# Reading a nanobody's interface with an S1 motif protein

The starting design is a 118-residue nanobody that sits against an S1 motif domain-containing protein from a Planctomycetota bacterium.

Target: MSCDWLKPYIGCVVVCDLDEFYLVIGTLTDVSDLHLAFVDADLHDHREANSTKEVYVMETRKIGVRVNRARLAIPLHRLVGISRMDEVVA

Starting nanobody: QVQLVESGGGLVQPGGSLRLSCAASGFTISSDHMTWVRQAPGKGPEWIAVIVRDLPLYRTDSTKGRFTISRDNAKNTLYLQMTSLKPEDTALYYCAKRRNPATYYDYRGPGTQVTVSS

A model of the two together, with the target as the first chain:
Amino acid sequence: MSCDWLKPYIGCVVVCDLDEFYLVIGTLTDVSDLHLAFVDADLHDHREANSTKEVYVMETRKIGVRVNRARLAIPLHRLVGISRMDEVVA
Amino acid sequence: QVQLVESGGGLVQPGGSLRLSCAASGFTISSDHMTWVRQAPGKGPEWIAVIVRDLPLYRTDSTKGRFTISRDNAKNTLYLQMTSLKPEDTALYYCAKRRNPATYYDYRGPGTQVTVSS
């Protein structure tokens, strides 16, 4: 599977849904056929949250990313979906 | 008050070089993502490059390798070094910063015109 479709997201703050429980919100810096790389990322385990995923994302849009990973890489096969933060709707 | 002022544009022949500057005030340029955007007549805005602290990121394949984004934190100034200019690089060039992740164009300068013509 080619990563070419992900290249327009480079430099954007994105919301990446990974498997059922995890999401990443951060600045996409690089893509390959095997990996996504980010800077200033929040790797969020939704199982520990006191709010819905939707509320968490909307809060992040308002106040900025709660960075817990200065640099982060994730395997491409873990990606369920990707959106630009400015395209998230309530 | 955030202000961004671009300079360094002009008329240049194909193959030439220009260095654009974006002087920032009202915020510290190193604390935010900074971007260069161009807009040619009749076309939508095209994001060329973003710099995240010291990490340059390039989005446009046609300018990659020819354009370099950088900044001078002491002067609070963002730069775009352009080389090997082509007529299709003719556009209004402006720098921008985000207020927050949801708004990419909240603060931009008036831009500086680059015209590549023989």

Numbering is sequential along each chain, not by an antibody scheme. The binder's CDR1 loop meets target T27, while CDR2 lies across target I10, T29 and V39 and forms a salt bridge with D40. CDR3 reaches target V13, R61, G64 and D86. All structures here are computed, and all binding outcomes are predictions rather than measurements. Each variant is made from, and compared with, the best so far, called the working design.

## Around target T27 and D40

Binder H33 rests against target T27. Say we engineer in H33Y: gain, loss, or no real change in binding?

A predicted gain, so H33Y is carried forward. Y33 touches and hydrogen-bonds to target D40, probably helped by tyrosine's longer reach. The pose also shifts: binder W47 and L57 settle against target G11, while binder R59 loses its hydrogen bonds to the target backbone at P8 and I10.

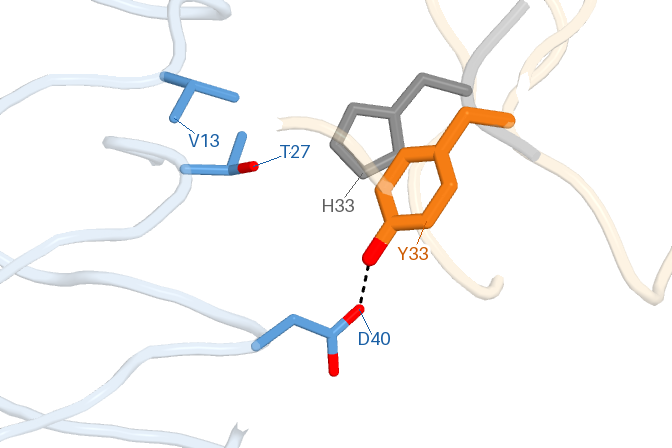
H33Y near target V13, T27 and D40, with the old side chain gray, the new one orange and target residues blue. These views use one predicted model apiece and draw its polar contacts as dashes; the text counts only contacts that most of the models share.

Binder N100 now touches target G64 and hydrogen-bonds to the V65 backbone, while binder T103 only grazes target R61 through G64. Would the N100R/T103V variant bind better or worse than the working design?

Better, by prediction, and both mutations stay. R100 lies against target D40, and V103 against target R61 and M85. A positive charge near aspartate and a small nonpolar group near methionine are both plausible benefits, but their shares cannot be separated.

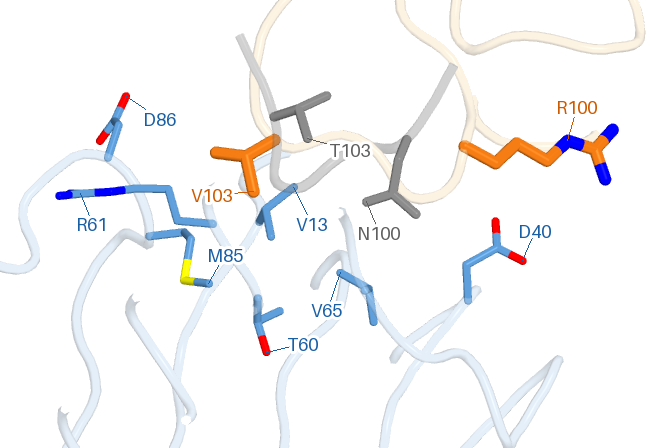
N100R and T103V, with target D40, R61, V65 and M85.

Binder L55 leans on target T29, and binder R98 hydrogen-bonds to target T27. Plainly put, does L55T with R98T help or harm binding?

It harms predicted binding greatly and is dropped. Neither threonine keeps a steady target contact, and binder Y33 trades packing against target T27 for D40. The shorter side chains probably cannot reach this strand.

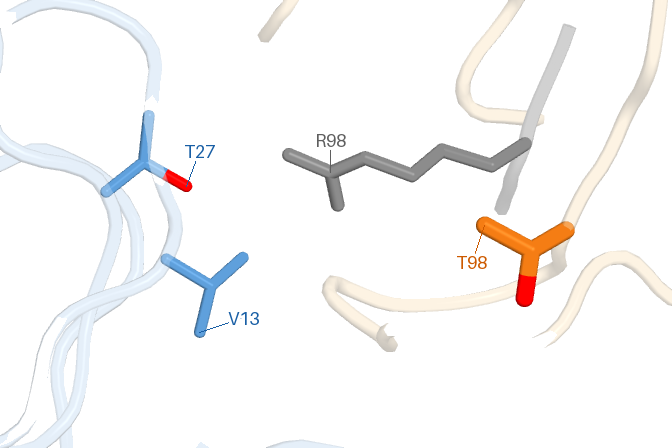
R98T, with target V13 and T27.

Binder V52 touches target V39, and binder L57 touches target I10 and T29. If the V52I/L57V variant were made, would it lose grip?

Yes, its modelled grip loosens sharply, so it is set aside. I52 still meets target V39, but V57 keeps only target T29, and binder T60 loses a hydrogen bond to the target K7 backbone. Both swaps preserve hydrophobicity, which suggests that shape matters here too.

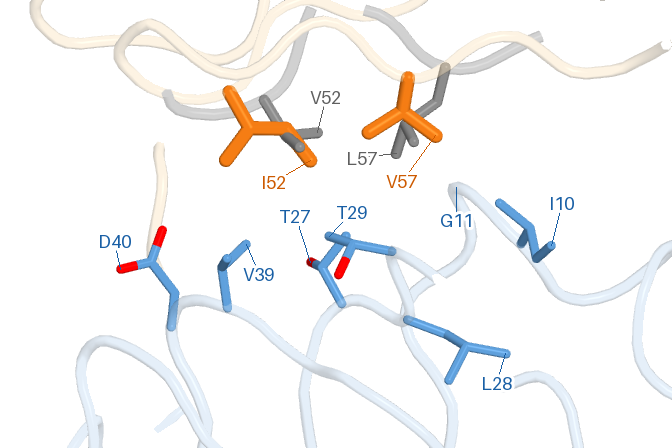
V52I and L57V, with target I10, T29 and V39.

## CDR3 and the neighbouring loops

Binder R98 hydrogen-bonds to target T27, while binder P101 rests on target V65 and bonds to it backbone to backbone. Suppose we introduce R98Q and P101G: gain, loss, or no real change?

A large predicted gain, and both join the working design. Q98 only brushes target V13, and G101 keeps the backbone bond. Binder Y33 gains a hydrogen bond to target T27, and binder V103 and Y104 reach target D86. Glycine may let the loop settle, or removing arginine may free T27 for the tyrosine.

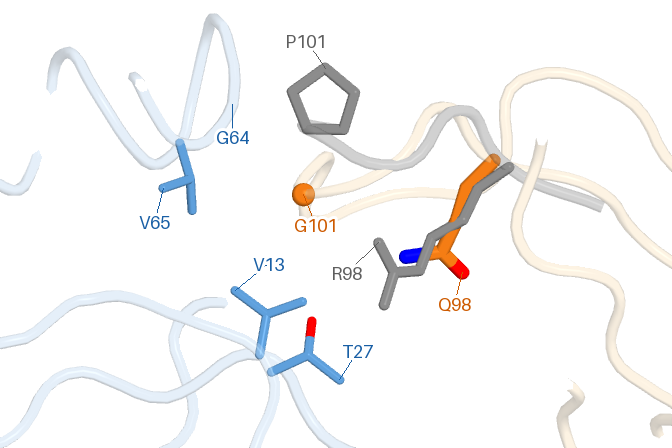
R98Q and P101G, with target V13, T27, G64 and V65.

Binder Y33 now hydrogen-bonds to target T27 and D40, and binder R100 touches that same aspartate. Would Y33I with R100Q bind better or worse than the working design?

Far worse, as modelled, so neither is kept. Q100 hydrogen-bonds to target D40, but I33 has no stable contact. Isoleucine lacks tyrosine's reach and hydroxyl, a likely cost, though the lost positive charge may also matter.

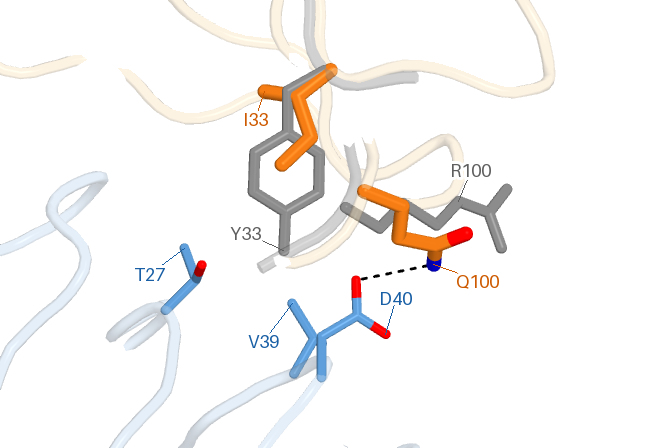
Y33I and R100Q, with target T27, V39 and D40.

Binder V50 skims target G11, while binder R53 lies over target V39 and forms a salt bridge with D40. Does V50Q with R53K help or harm?

It is predicted to harm binding and is discarded. Q50 contacts target G11 and K53 keeps the salt bridge, but binder L57 leaves target G11 and binder T60 leaves target K7. Glutamine may displace its neighbours, or lysine may cover the aspartate less well.

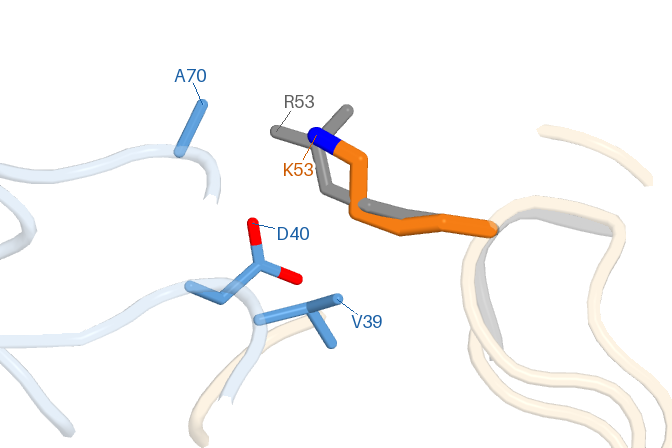
R53K, with target V39, D40 and A70.

Binder R53 pairs with target D40, while binder Y104 hydrogen-bonds to target R61 and rests against R61 and D86. Would a variant carrying R53V and Y104D lose grip?

Yes, its expected grip loosens, and the working design stands. V53 retains only target V39, and D104 scarcely reaches target R61. Binder R100 takes up a salt bridge with target D40, apparently too little to offset the missing arginine and aromatic ring.

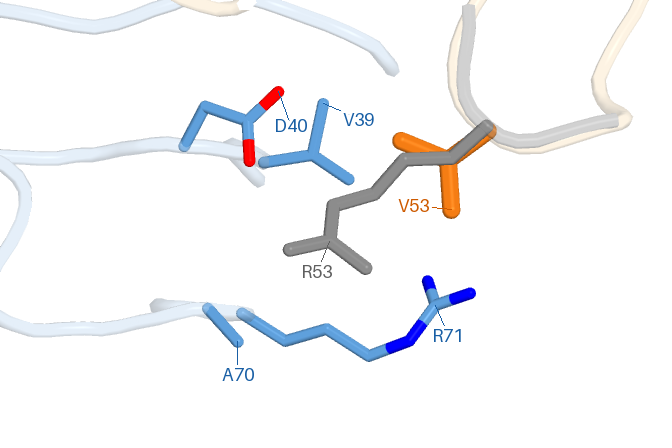
R53V, with target V39, D40, A70 and R71.

## The target's R61 and D40 patches

Binder V103 nestles among target R61, M85 and D86. Say we make V103Y alone: gain, loss, or no real change?

A predicted loss, so valine stays. Y103 keeps those partners and adds a hydrogen bond to target R61, but binder Y104 loses its packing against target R61 and D86. The larger ring seems to fit at its neighbour's expense.

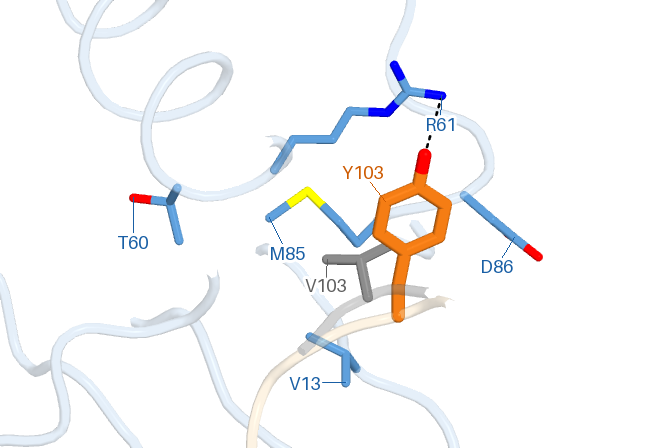
V103Y, with target R61, M85 and D86.

Binder Y33 links target T27 and D40, and binder R53 makes its salt bridge to the latter. Would the Y33I/R53H variant bind better or worse?

Much worse than the working design, by prediction, and it is dropped. I33 again makes no lasting contact. H53 touches target V39 and hydrogen-bonds to D40, but histidine is mostly neutral and the salt bridge disappears. Together the mutations probably weaken the polar network around the aspartate.

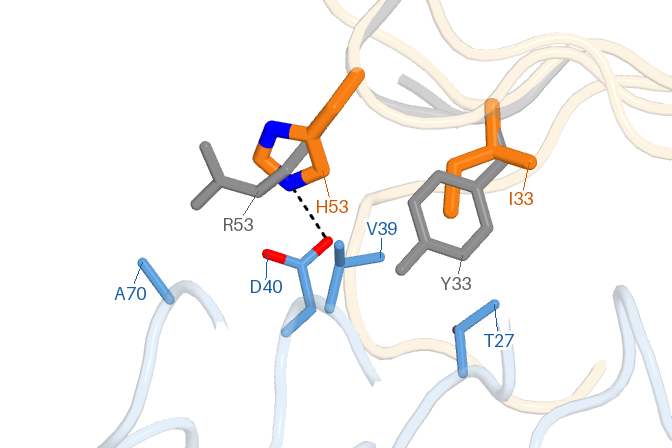
Y33I and R53H, with target T27, V39 and D40.

Binder R100 lies against target D40, and binder Y104 against target R61 and D86. Simply put, do R100N and Y104N help or harm?

They harm computed binding severely and are not kept. N100 still touches target D40, but N104 falls out of steady contact, and binder R53 loses packing against target V39 and D40. Asparagine probably cannot replace the ring's broad surface, though both patches are disturbed.

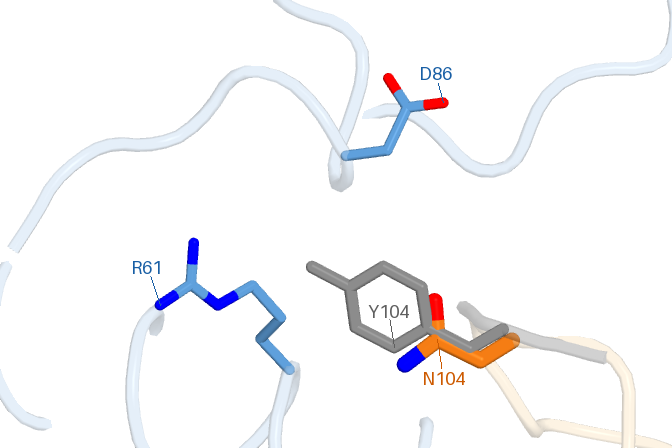
Y104N, with target R61 and D86.

Binder R100 adjoins target D40, and binder G101 bonds to the target V65 backbone. If we made R100E and G101Q, would the nanobody lose grip?

Yes, its predicted grip loosens greatly, so the pair is rejected. Q101 preserves the backbone bond, but E100 puts a negative charge beside target D40, and binder R53 loses packing there. Repulsion is a likely cause, possibly compounded by the loss of glycine's flexibility.

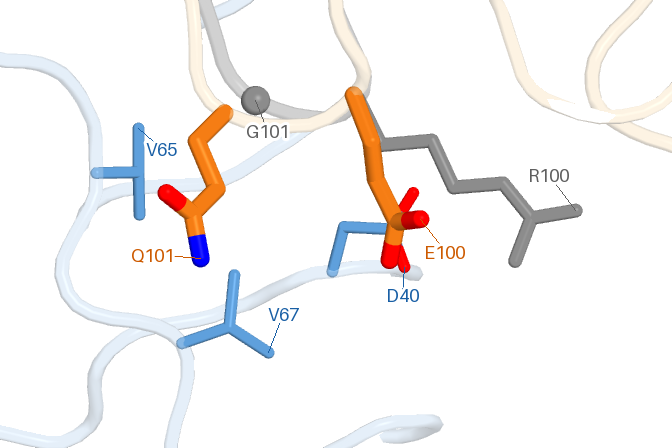
R100E and G101Q, with target D40 and V65.

## Beside target T29, I63 and G11

Binder L55 sits on target T29, while binder R99 only brushes target I63. Suppose we engineer in L55Q and R99I: gain, loss, or no real change?

A modelled loss, leaving the working design unchanged. Q55 hardly reaches target T29, and I99 has no steady partner. As with the L55T variant, losing leucine's nonpolar contact is a plausible cost, although neither variant isolates it.

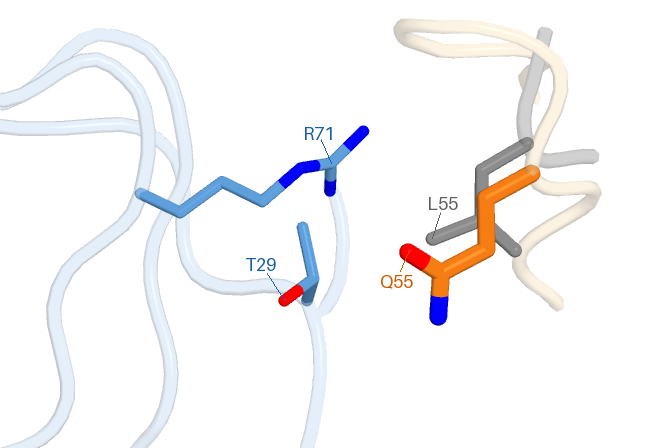
L55Q, with target T29 and R71.

Binder R99 grazes target I63, and binder A102 lightly touches target V13 and G64. Would R99V with A102W bind better or worse than the working design?

Far worse in the prediction, so both are dropped. V99 makes no stable contact, while W102 covers target I63 and G64 and hydrogen-bonds to the I63 backbone. Binder V103 and Y104 both lose packing against target R61, suggesting that tryptophan's bulk pushes the loop out of place.

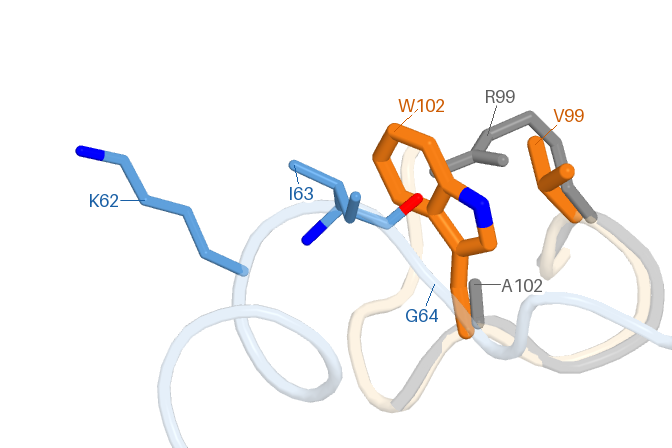
R99V and A102W, with target K62, I63 and G64.

Binder V50 makes only glancing contact with target G11. Does V50H help or harm binding?

It harms predicted binding, and valine remains. H50 meets target G11 and hydrogen-bonds to its backbone, and binder V52 gains target T27, while binder R100 loses target D40. These contacts do not clearly explain the result, though the V50Q variant also fares worse with a larger polar residue here.

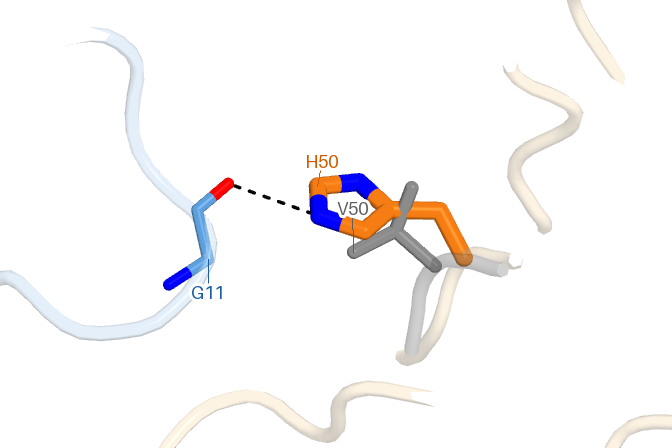
V50H, with target G11.

## CDR3 along the target's R61 helix

Binder R100 touches target D40, and binder A102 skims target V13 and G64. Would the R100K/A102R variant lose grip?

Yes, its computed grip loosens, and it is set aside. K100 stays against target D40, and R102 hydrogen-bonds to the target I63 backbone. Packing is lost between binder V103 and target R61, and between binder Y104 and target D86. Again, a large residue at 102 may unsettle its neighbours.

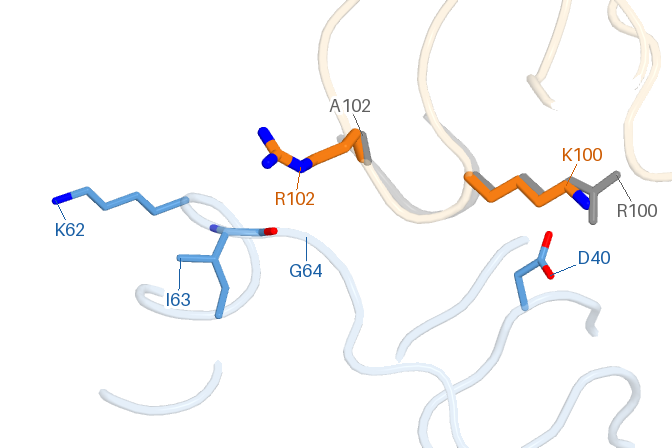
R100K and A102R, with target D40, I63 and G64.

Binder G101 bonds to the target V65 backbone, and binder V103 contacts target R61, M85 and D86. Say we introduce G101N and V103N: gain, loss, or no real change?

A large predicted loss, so neither is adopted. N101 bonds to the target R61 backbone instead. N103 leaves target R61 and M85 and hydrogen-bonds to D86 and the V13 backbone. The loop appears to sit differently, and its new bonds may not repay the cost of stripping water from the amides.

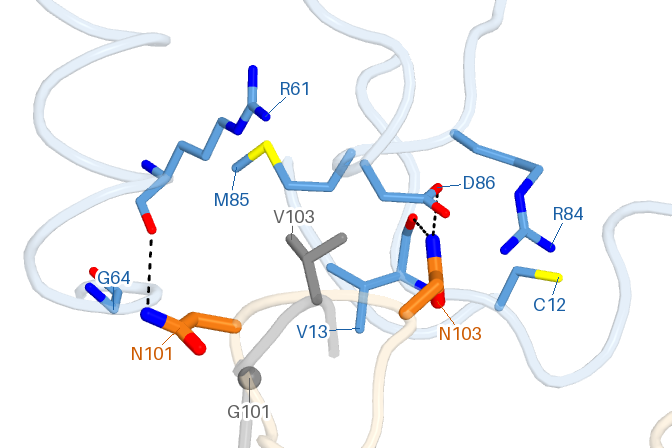
G101N and V103N, with the old binder laid onto the new pose beside target V13, R61, M85 and D86.

Binder V103 and Y104 share target R61 and D86, with the valine also touching target M85. Would V103F with Y104Q bind better or worse than the working design?

Far worse, as predicted, and the pair is discarded. F103 retains target R61 and M85 but loses D86, and Q104 finds no steady partner. This fits the inference that a compact residue followed by a ring suits this patch.

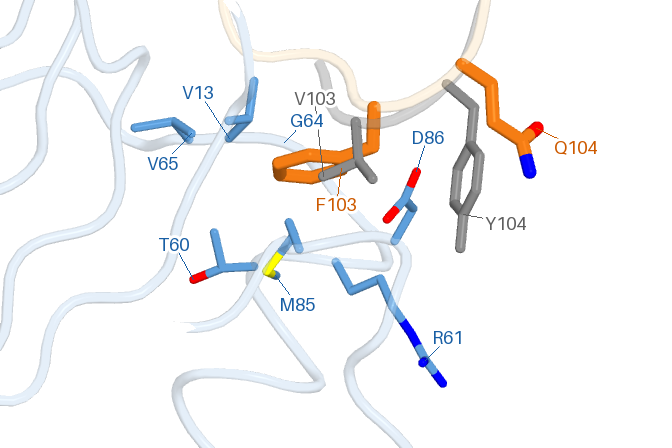
V103F and Y104Q, with target R61, M85 and D86.

## What this target wants from a binder

The best design overall carries H33Y, R98Q, N100R, P101G and T103V. It has a confidently modelled interface and is predicted to bind far better than the start.

Its sequence: QVQLVESGGGLVQPGGSLRLSCAASGFTISSDYMTWVRQAPGKGPEWIAVIVRDLPLYRTDSTKGRFTISRDNAKNTLYLQMTSLKPEDTALYYCAKQRRGAVYYDYRGPGTQVTVSS

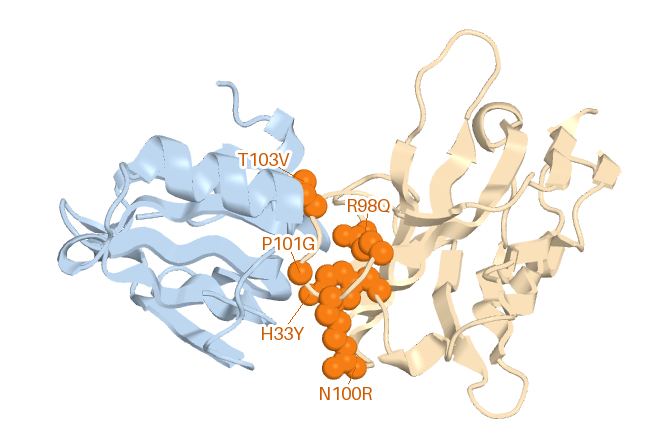
The whole final complex, with the target pale blue, the binder pale orange and side chains that differ from the start as orange spheres.

Around target T27 and D40, the predictions favor long hydrogen-bonding and positively charged side chains: binder Y33, R53 and R100. Of these, only the tyrosine's benefit is shown in isolation. Over target V39, T29 and G11, they favor the nonpolar shapes of binder V52, L55 and L57, with framework W47 and T60 extending the interface to target G11 and K7.

In CDR3, they favor binder Q98 together with G101, whose backbone bonds to target V65. A compact, nonpolar V103 and an aromatic Y104 then let the binder cover the target patch formed by R61, M85 and D86.

The predictions disfavor variants that put negative charge beside target D40, shorten the binder's CDR2 leucines, remove its tyrosine at 33 or 104, or add bulk at its positions 50, 102 or 103. Much of that evidence comes from paired mutations, so individual blame is uncertain. Overall, they favor preserving the fit of neighbouring residues over adding a hydrogen bond that disturbs it.